# A minibinder on the helical face of a ribosome recycling factor domain

A helical protein surface poses a problem of mixed chemistry: a partner has to cover exposed nonpolar side chains while accommodating the charged groups among them. The target here is a bacterial ribosome recycling factor domain-containing protein, and its partner is a helical minibinder of 72 residues. Every structure and outcome below is computed, and no binding has been measured.

Target sequence: MALQLPLSQIGNISTLDPRTLTVQPWEKSLLDEITRAIINANLGLNPQNNGEVIIISVPVLTEERRKDLVKRARAEGENAKVSLRTQRKDANDMVKSLKDEGLSEDAVKNAELDVQNLTNSYSTKVDELVSVKEEDIMKV

Starting binder: MSAKERKEEIMREIVRITKEIATAKGAELREKLEALKSLVKENPQYAEITVILVKAAGGKEAAELFEKLLEE

A model of the two together, with the target as the first chain:
């Protein structure tokens, strides 16, 4: 049994309200199969088959799941910043190794500044990516 | 070899080749930059720091050549 068919290929999908979807299958004989597939595949959805359409309500549990995903996204961002601090140290150690081999003080100073600017730029990008992911997770 | 030892070996090799860039010219410079390109392609996390090191050792022109090589 193919449980991976897209819902749009088996019927019309409509929104009744922000937390309620309807699925009207192309063939009414599919109602029971679609209902079982949604139950078997869903992450807490309650489909109701009224003999003509399937009514799907989004439960409160989904909102709590969104908050958990936001917390995980923030934690991933903090872990990325920890990794950036380690990479900055490694980069500065490499620059210092070049200084020990006779590079000018000006070249070393400029390289250290470039490393600082690069890592600051990545830290800003991490914050921006986390913010975008938080917004995507919280969309209705 | 541990992941820490491999990381340190890669970092040392990048630094070693970069030092040679400070005195390299012409075909020798390109040869050294190609060797750095190979290391960076296998270890992409070092791409941007390696550009910084090449600039420090060989100047703006060496860094621009290296960036072009990386785009290939």

In the starting model, the binder's first and third helices lie against the target's nonpolar Ala91, Met94, Val95, Leu98, Ala111, Val115 and Leu118, with the acidic Asp90, Glu101 and Asp114 alongside. Residue numbers above 72 always belong to the target, and lower ones here to the binder. Each design applies replacements chosen by a script to the best design so far, initially the starting binder, and is compared with it.

## The third helix and the Asp90 edge

The first design combines Glu48Phe and Ile52Phe. Glu48 lies against the target's Leu118 and Tyr122, hydrogen bonding to the latter, while Ile52 covers Ala111, Asp114 and Val115. The design comes out far behind in the prediction, with no reliable placement on the target. Phenylalanine cannot keep the hydrogen bond, and a rigid ring may fit poorly in place of isoleucine, so either replacement could be responsible.

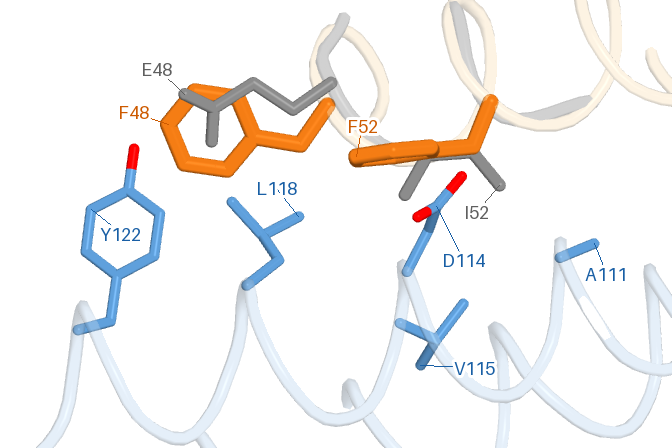
Glu48Phe and Ile52Phe laid onto the earlier pose, with old side chains in gray, new ones in orange, and target Ala111, Asp114, Val115, Leu118 and Tyr122 in blue. Here and below, any dashes link polar atoms that lie close in one sampled model; the text follows the consensus of the predictions, so the two can differ.

Lys7Gln alters the residue that forms a salt bridge with Asp90, and Ile49Leu one that rests on Ala91. Together they bring a large predicted loss. Gln7 finds no lasting partner, and Leu49 reaches Met94 as well as Ala91; elsewhere, Lys19 gains Leu98 and Val15 loses Ser97. The missing charge pair is a plausible cause, although leucine's different branching may also disturb the fit.

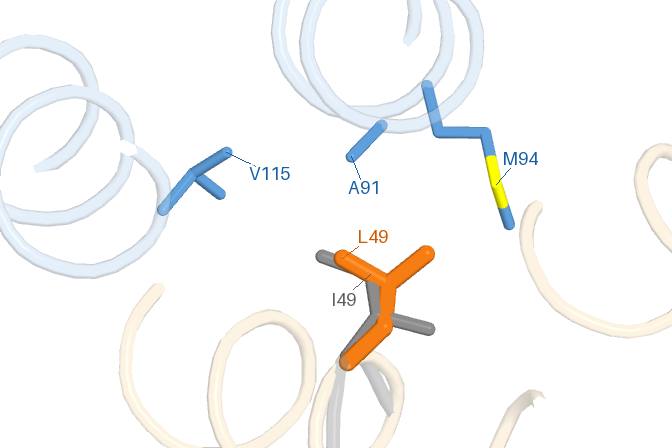
Ile49Leu near target Ala91, Met94 and Val115, with the old binder laid onto the new pose.

Leu53 sits on the target's Met94, Val95 and Leu98, whereas Ala56 only grazes Leu103, Ala107 and Ala111. With Leu53Phe and Ala56Val, the design ranks much lower and its docking becomes uncertain. Both replacements add bulk on the same face of the helix, which may hold it away from the target.

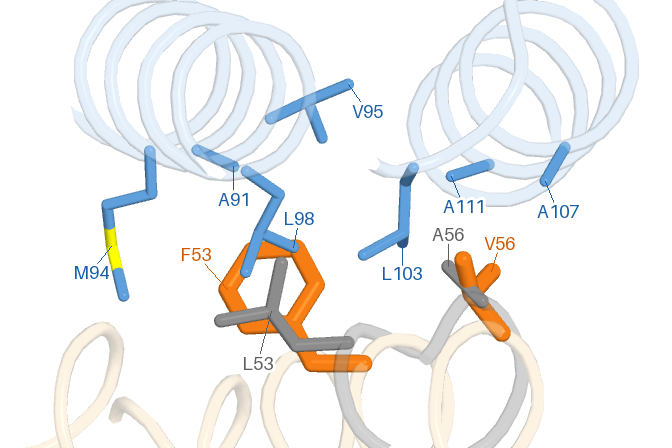
Leu53Phe and Ala56Val among target Met94, Val95, Leu98, Leu103, Ala107 and Ala111.

## The first helix and the nonpolar centre

Met11Phe and Val15Lys affect successive turns of the first helix, where Met11 touches Asp90 and Met94, and Val15 touches Met94 and Ser97. The modelled interface deteriorates. Phe11 keeps both neighbours, while Lys15 stays on Ser97 but leaves Met94 for a salt bridge with Glu101. An exposed charge pair may be poor compensation for nonpolar cover, though the ring could also contribute.

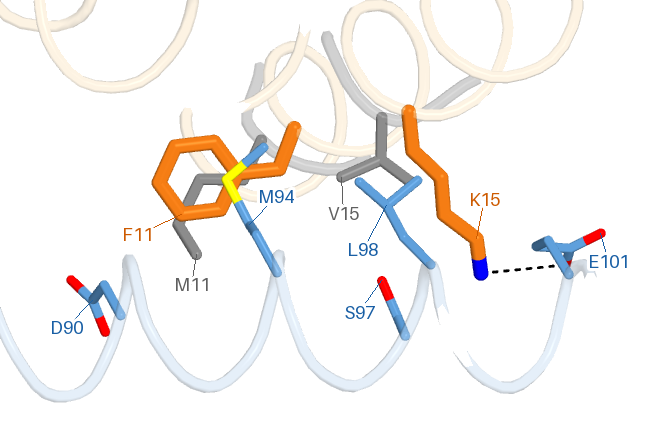
Met11Phe and Val15Lys beside target Asp90, Met94, Ser97 and Glu101.

The next design pairs Ile14Lys with Leu53Phe. Both original residues contact Met94, and Leu53 also meets Val95 and Leu98. The predicted loss is large, and no dependable complex emerges. A charge beside the methionine would be costly to bury, and the ring may crowd the same patch.

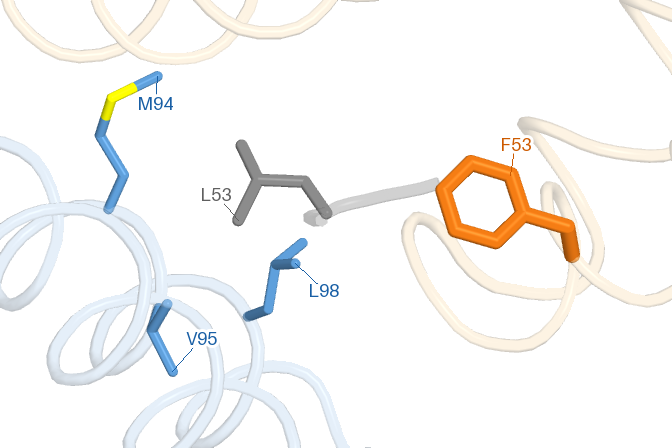
Leu53Phe laid onto the earlier pose, against target Met94, Val95 and Leu98.

Ile14Asp again changes a neighbour of Met94, while Lys19Arg changes the residue that lies along Glu101 and pairs with its charge. This design falls far behind in the prediction, without a settled binding position. Arginine retains the positive charge, so the likelier cause is aspartate, which favors neither helices nor nonpolar surroundings.

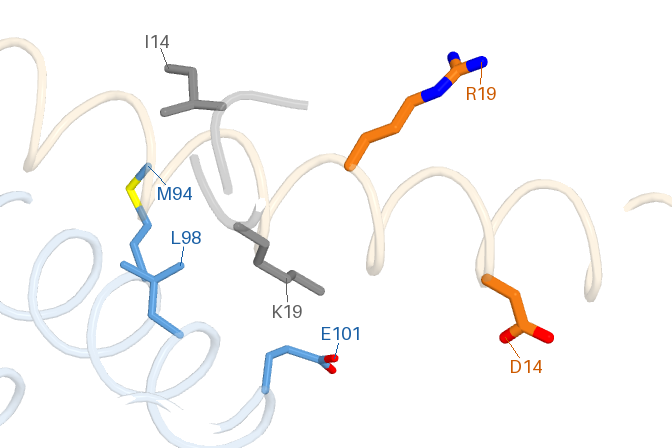
Ile14Asp and Lys19Arg laid onto the earlier pose, near target Met94, Leu98 and Glu101.

Lys7Asp reverses the charge facing Asp90, and is accompanied by Leu53Phe over Met94, Val95 and Leu98. The modelled interaction gets much weaker, and the binder's placement is unreliable. Repulsion between the aspartates is a reasonable explanation. However, every design containing Phe53 has ranked far lower, which casts suspicion on the ring without isolating it.

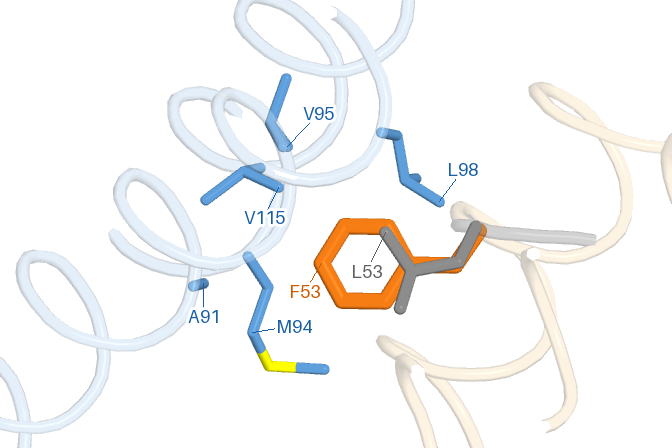
Leu53Phe with target Ala91, Met94, Val95, Leu98 and Val115.

Further along the first helix, Thr18 contacts Leu98 and Lys19 pairs with Glu101. The design carrying Thr18Phe and Lys19Met ranks much lower, and the prediction cannot place it with confidence. Methionine has no charge to offer the glutamate, and phenylalanine may need more room than threonine leaves.

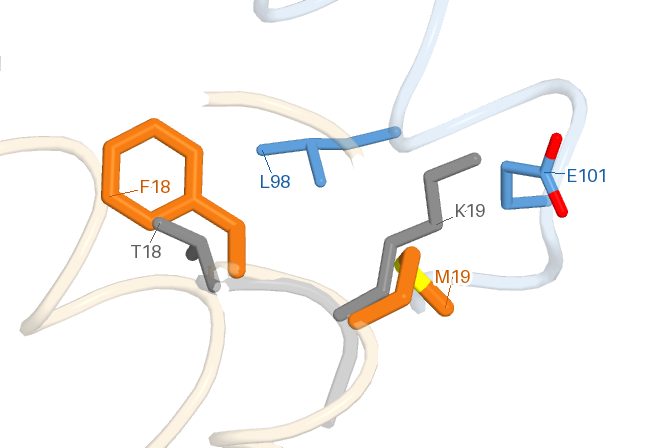
Thr18Phe and Lys19Met next to target Leu98 and Glu101.

## The Tyr122 edge and the flanks of the nonpolar patch

Met11Trp enlarges the side chain over Asp90 and Met94, and Glu48Asp shortens the one at Leu118 and Tyr122. The result is a predicted loss. Trp11 touches only Asp90, while Asp48 keeps Leu118 and the hydrogen bond but no longer nestles against Tyr122. Ile52 gains Leu118, yet the Lys7 salt bridge disappears, as do the contacts of Val15 with Ser97 and Ile49 with Ala91. Such scattered changes suggest that the whole binder has shifted.

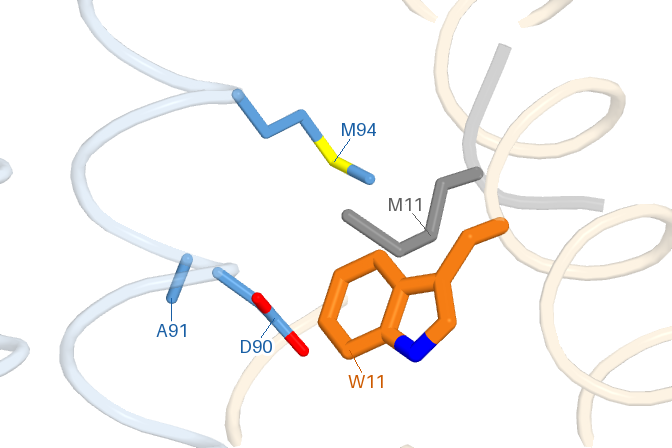
Met11Trp near target Asp90, Ala91 and Met94.

Thr18Val removes a hydroxyl beside Leu98, while Ile52Gln introduces an amide over Ala111, Asp114 and Val115. The modelled interface deteriorates sharply, leaving no trustworthy arrangement of the chains. Since valine resembles threonine in shape, the more probable cause is the polar glutamine on a largely nonpolar surface.

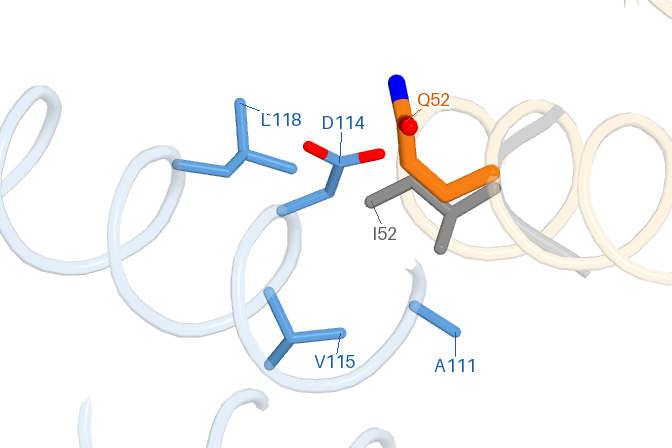
Ile52Gln facing target Ala111, Asp114, Val115 and Leu118.

Ile49Thr places a smaller, more polar residue at Ala91, and Ala56Leu a larger one where alanine just brushes Leu103, Ala107 and Ala111. The design comes out far behind in the prediction and lacks a well-defined pose. As with valine earlier, position 56 may have too little space, although this pair alone cannot separate the two effects.

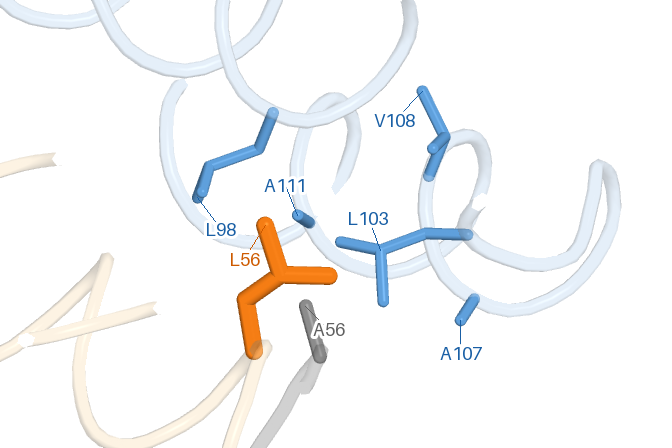
Ala56Leu among target Leu98, Leu103, Ala107, Val108 and Ala111.

## Around Met94 and the target's loop

Ile49Thr, at Ala91, is next combined with Ile21Val, at a first-helix position that has no regular contact with the target. The modelled interface improves, and this becomes the best design so far, with both replacements carried forward. Val21 remains out of contact, but Thr49 touches both Ala91 and Met94, and the binder's Tyr46 now reaches Met94 too. Smaller side chains may let the helices settle more closely, though neither replacement can be credited alone. Threonine is evidently acceptable here, which points to Leu56 as the main problem in the preceding design.

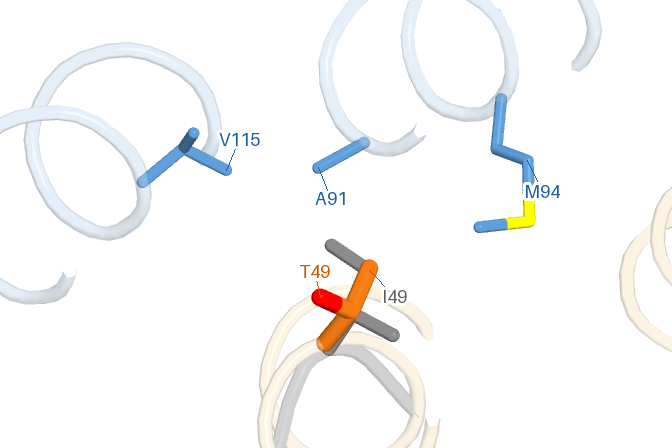
Ile49Thr beside target Ala91, Met94 and Val115.

Met11Phe alters the contact with Asp90 and Met94, and Glu48Lys reverses the charge of the residue that touches Leu118 and hydrogen bonds to Tyr122. A large predicted loss follows, with no convincing docked structure. An earlier design with Phe11 kept its pose, so suspicion falls more on lysine, which cannot accept a hydrogen bond from the tyrosine.

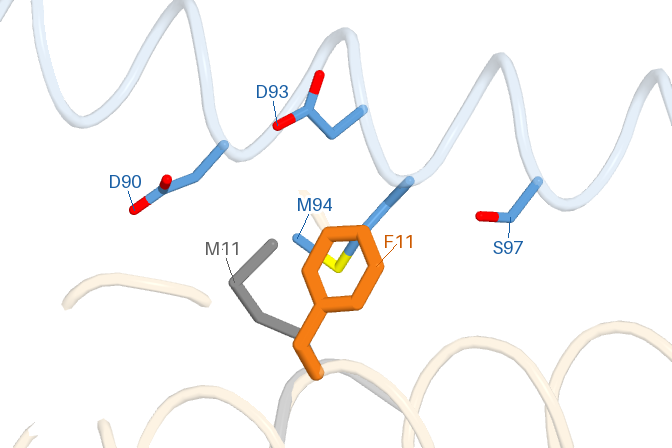
Met11Phe laid onto the earlier pose, near target Asp90, Asp93, Met94 and Ser97.

Ala22Met lengthens a first-helix residue that does not consistently reach the target, and Tyr46Phe removes the hydroxyl from the third-helix ring touching Met94. The design comes out ahead in the prediction and is now the best design so far, so both replacements are kept. Met22 reaches Gly102 in the target's loop, Phe46 stays on Met94, and Ala56 makes a steady contact with Leu103. Glycine leaves backbone exposed for a flexible side chain to cover, and phenylalanine spares the cost of burying a hydroxyl; either could underlie the gain.

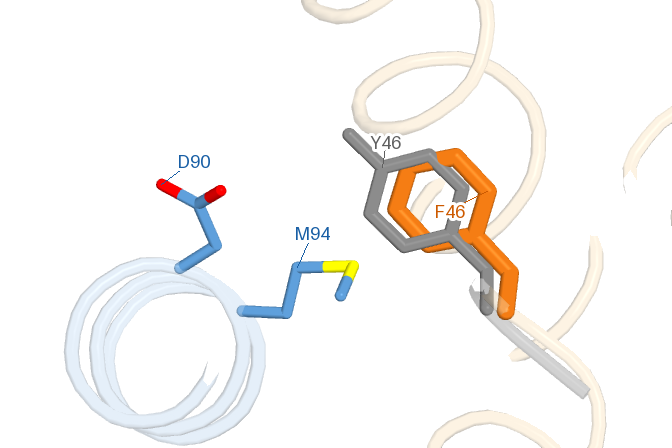
Tyr46Phe with target Asp90 and Met94.

Met11Lys brings a positive charge to the position over Asp90 and Met94, while Thr18Ser removes a methyl group beside Leu98. The modelled interaction gets weaker. Lys11 keeps both contacts and adds a salt bridge with Asp90, and Ser18 still touches Leu98. Ile14 regains its hold on Met94, but Met22 loses Gly102. The smaller serine may support the loop end of the interface less well.

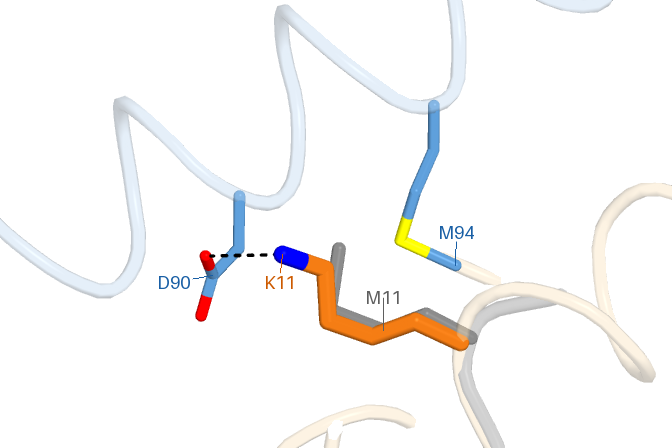
Met11Lys against target Asp90 and Met94.

Leu53Val shortens the residue spanning Met94, Val95 and Leu98, and Lys55Arg changes the partner of Asp114. This design ranks lower. Arg55 preserves the salt bridge and Ile14 touches Met94, but Val53 reaches only Leu98. Valine probably leaves the centre of the patch underfilled.

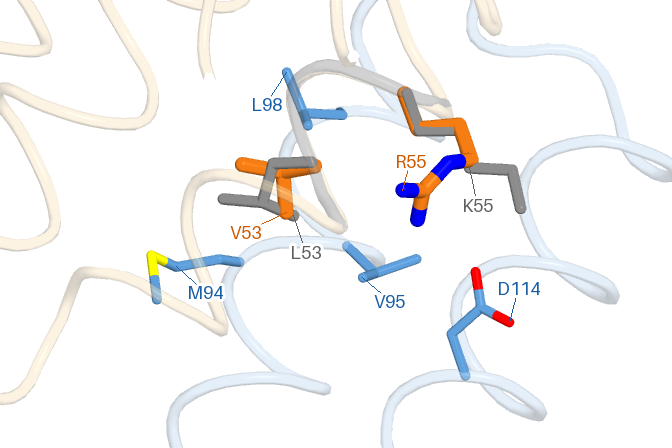
Leu53Val and Lys55Arg with target Met94, Val95, Leu98 and Asp114.

## The binder's periphery

Glu31Arg in the second helix and Val51Thr in the third involve residues with no sustained target contact. The prediction is essentially unchanged, and neither replacement is kept. The new side chains also stay clear of the target, which probably explains why such different chemistry matters so little.

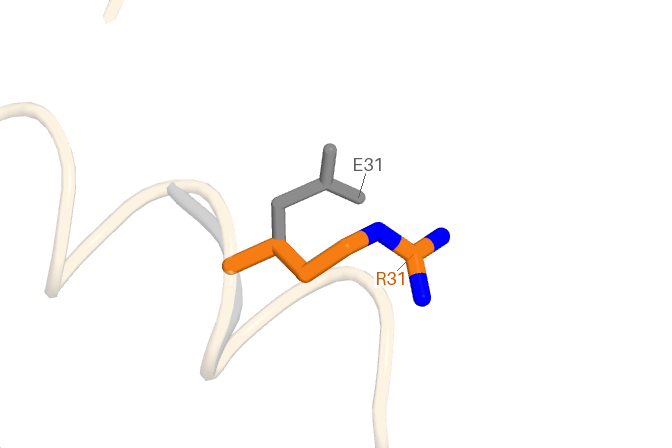
Glu31Arg, with no target residue close enough to be drawn.

Ser38Ala and Glu71Ala, in the second and fourth helices, likewise change residues away from the interface. The design ranks about level with the best design so far, which stays in place. Neither alanine engages the target, and both presumably sit comfortably in their helices.

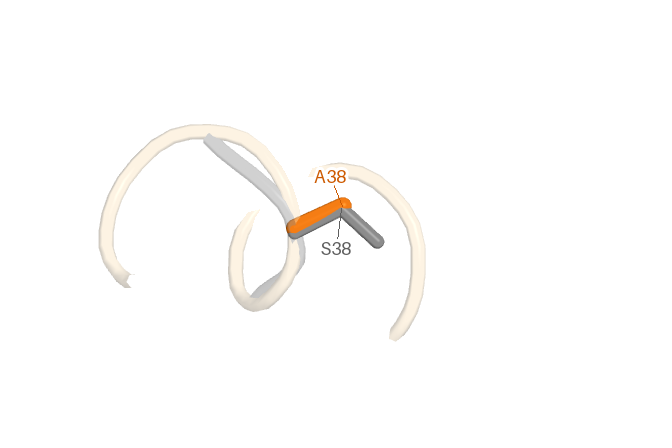
Ser38Ala, with no target residue near enough to appear.

Lys4Arg changes a first-helix residue without a stable target partner, and Met11Lys returns to the position over Asp90 and Met94. There is no appreciable predicted gain or loss, and the pair is not adopted. Arg4 stays out of contact, while Lys11 keeps both neighbours and forms a salt bridge with Asp90. Ile14 touches Met94, but Phe46 and Thr49 lose it, and the binder's Glu8 approaches the like-charged Asp90. These effects may cancel. Lysine thus seems tolerable at position 11, making Ser18 the likelier cause of the earlier loss.

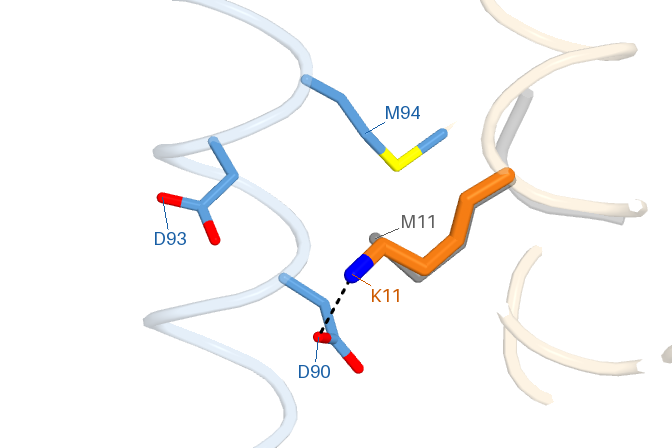
Met11Lys near target Asp90, Asp93 and Met94.

## What the site asks of a binder

The best design overall carries Ile21Val, Ala22Met, Tyr46Phe and Ile49Thr. It ranks far higher than the starting binder, and its interface is predicted with confidence.

Final binder: MSAKERKEEIMREIVRITKEVMTAKGAELREKLEALKSLVKENPQFAETTVILVKAAGGKEAAELFEKLLEE

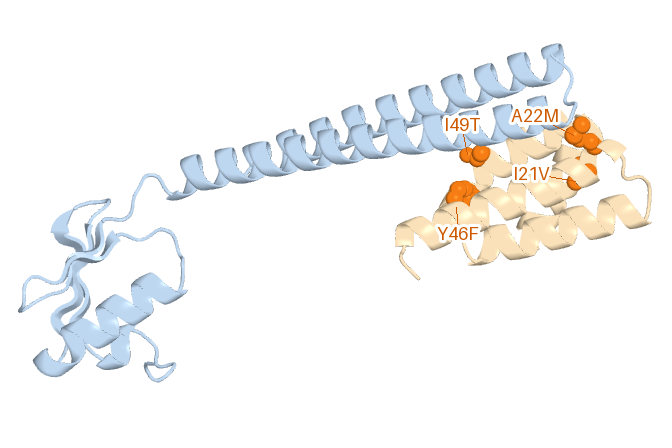
The final complex, with the target in pale blue, the binder in pale orange and the side chains that differ from the start as orange spheres.

Because replacements came in pairs, preferences at single positions remain inferences. The predictions favor closely fitted aliphatic residues at the centre: Leu53 over the target's Met94, Val95 and Leu98, and Ile52 over Ala111 and Val115. Met94 is best surrounded by largely nonpolar groups, supplied by Met11, Val15, Phe46 and Thr49, with Ile14 nearby. Toward the loop, the favored combination is Thr18 on Leu98, a small Ala56 at Leu103 and a long, flexible Met22 at Gly102.

At the edges, the predictions favor positive charges at binder positions 7, 19 and 55, facing Asp90, Glu101 and Asp114, and a glutamate at 48 to hydrogen bond with Tyr122. They give reason to avoid rings at 11, 18, 48, 52 and 53, extra bulk at 56, a shorter residue at 53, and charged or strongly polar groups at 14 and 52. Additional salt bridges bring no predicted gain in these designs, so the priority is to keep the existing charge pairs and cover the nonpolar patch without crowding it.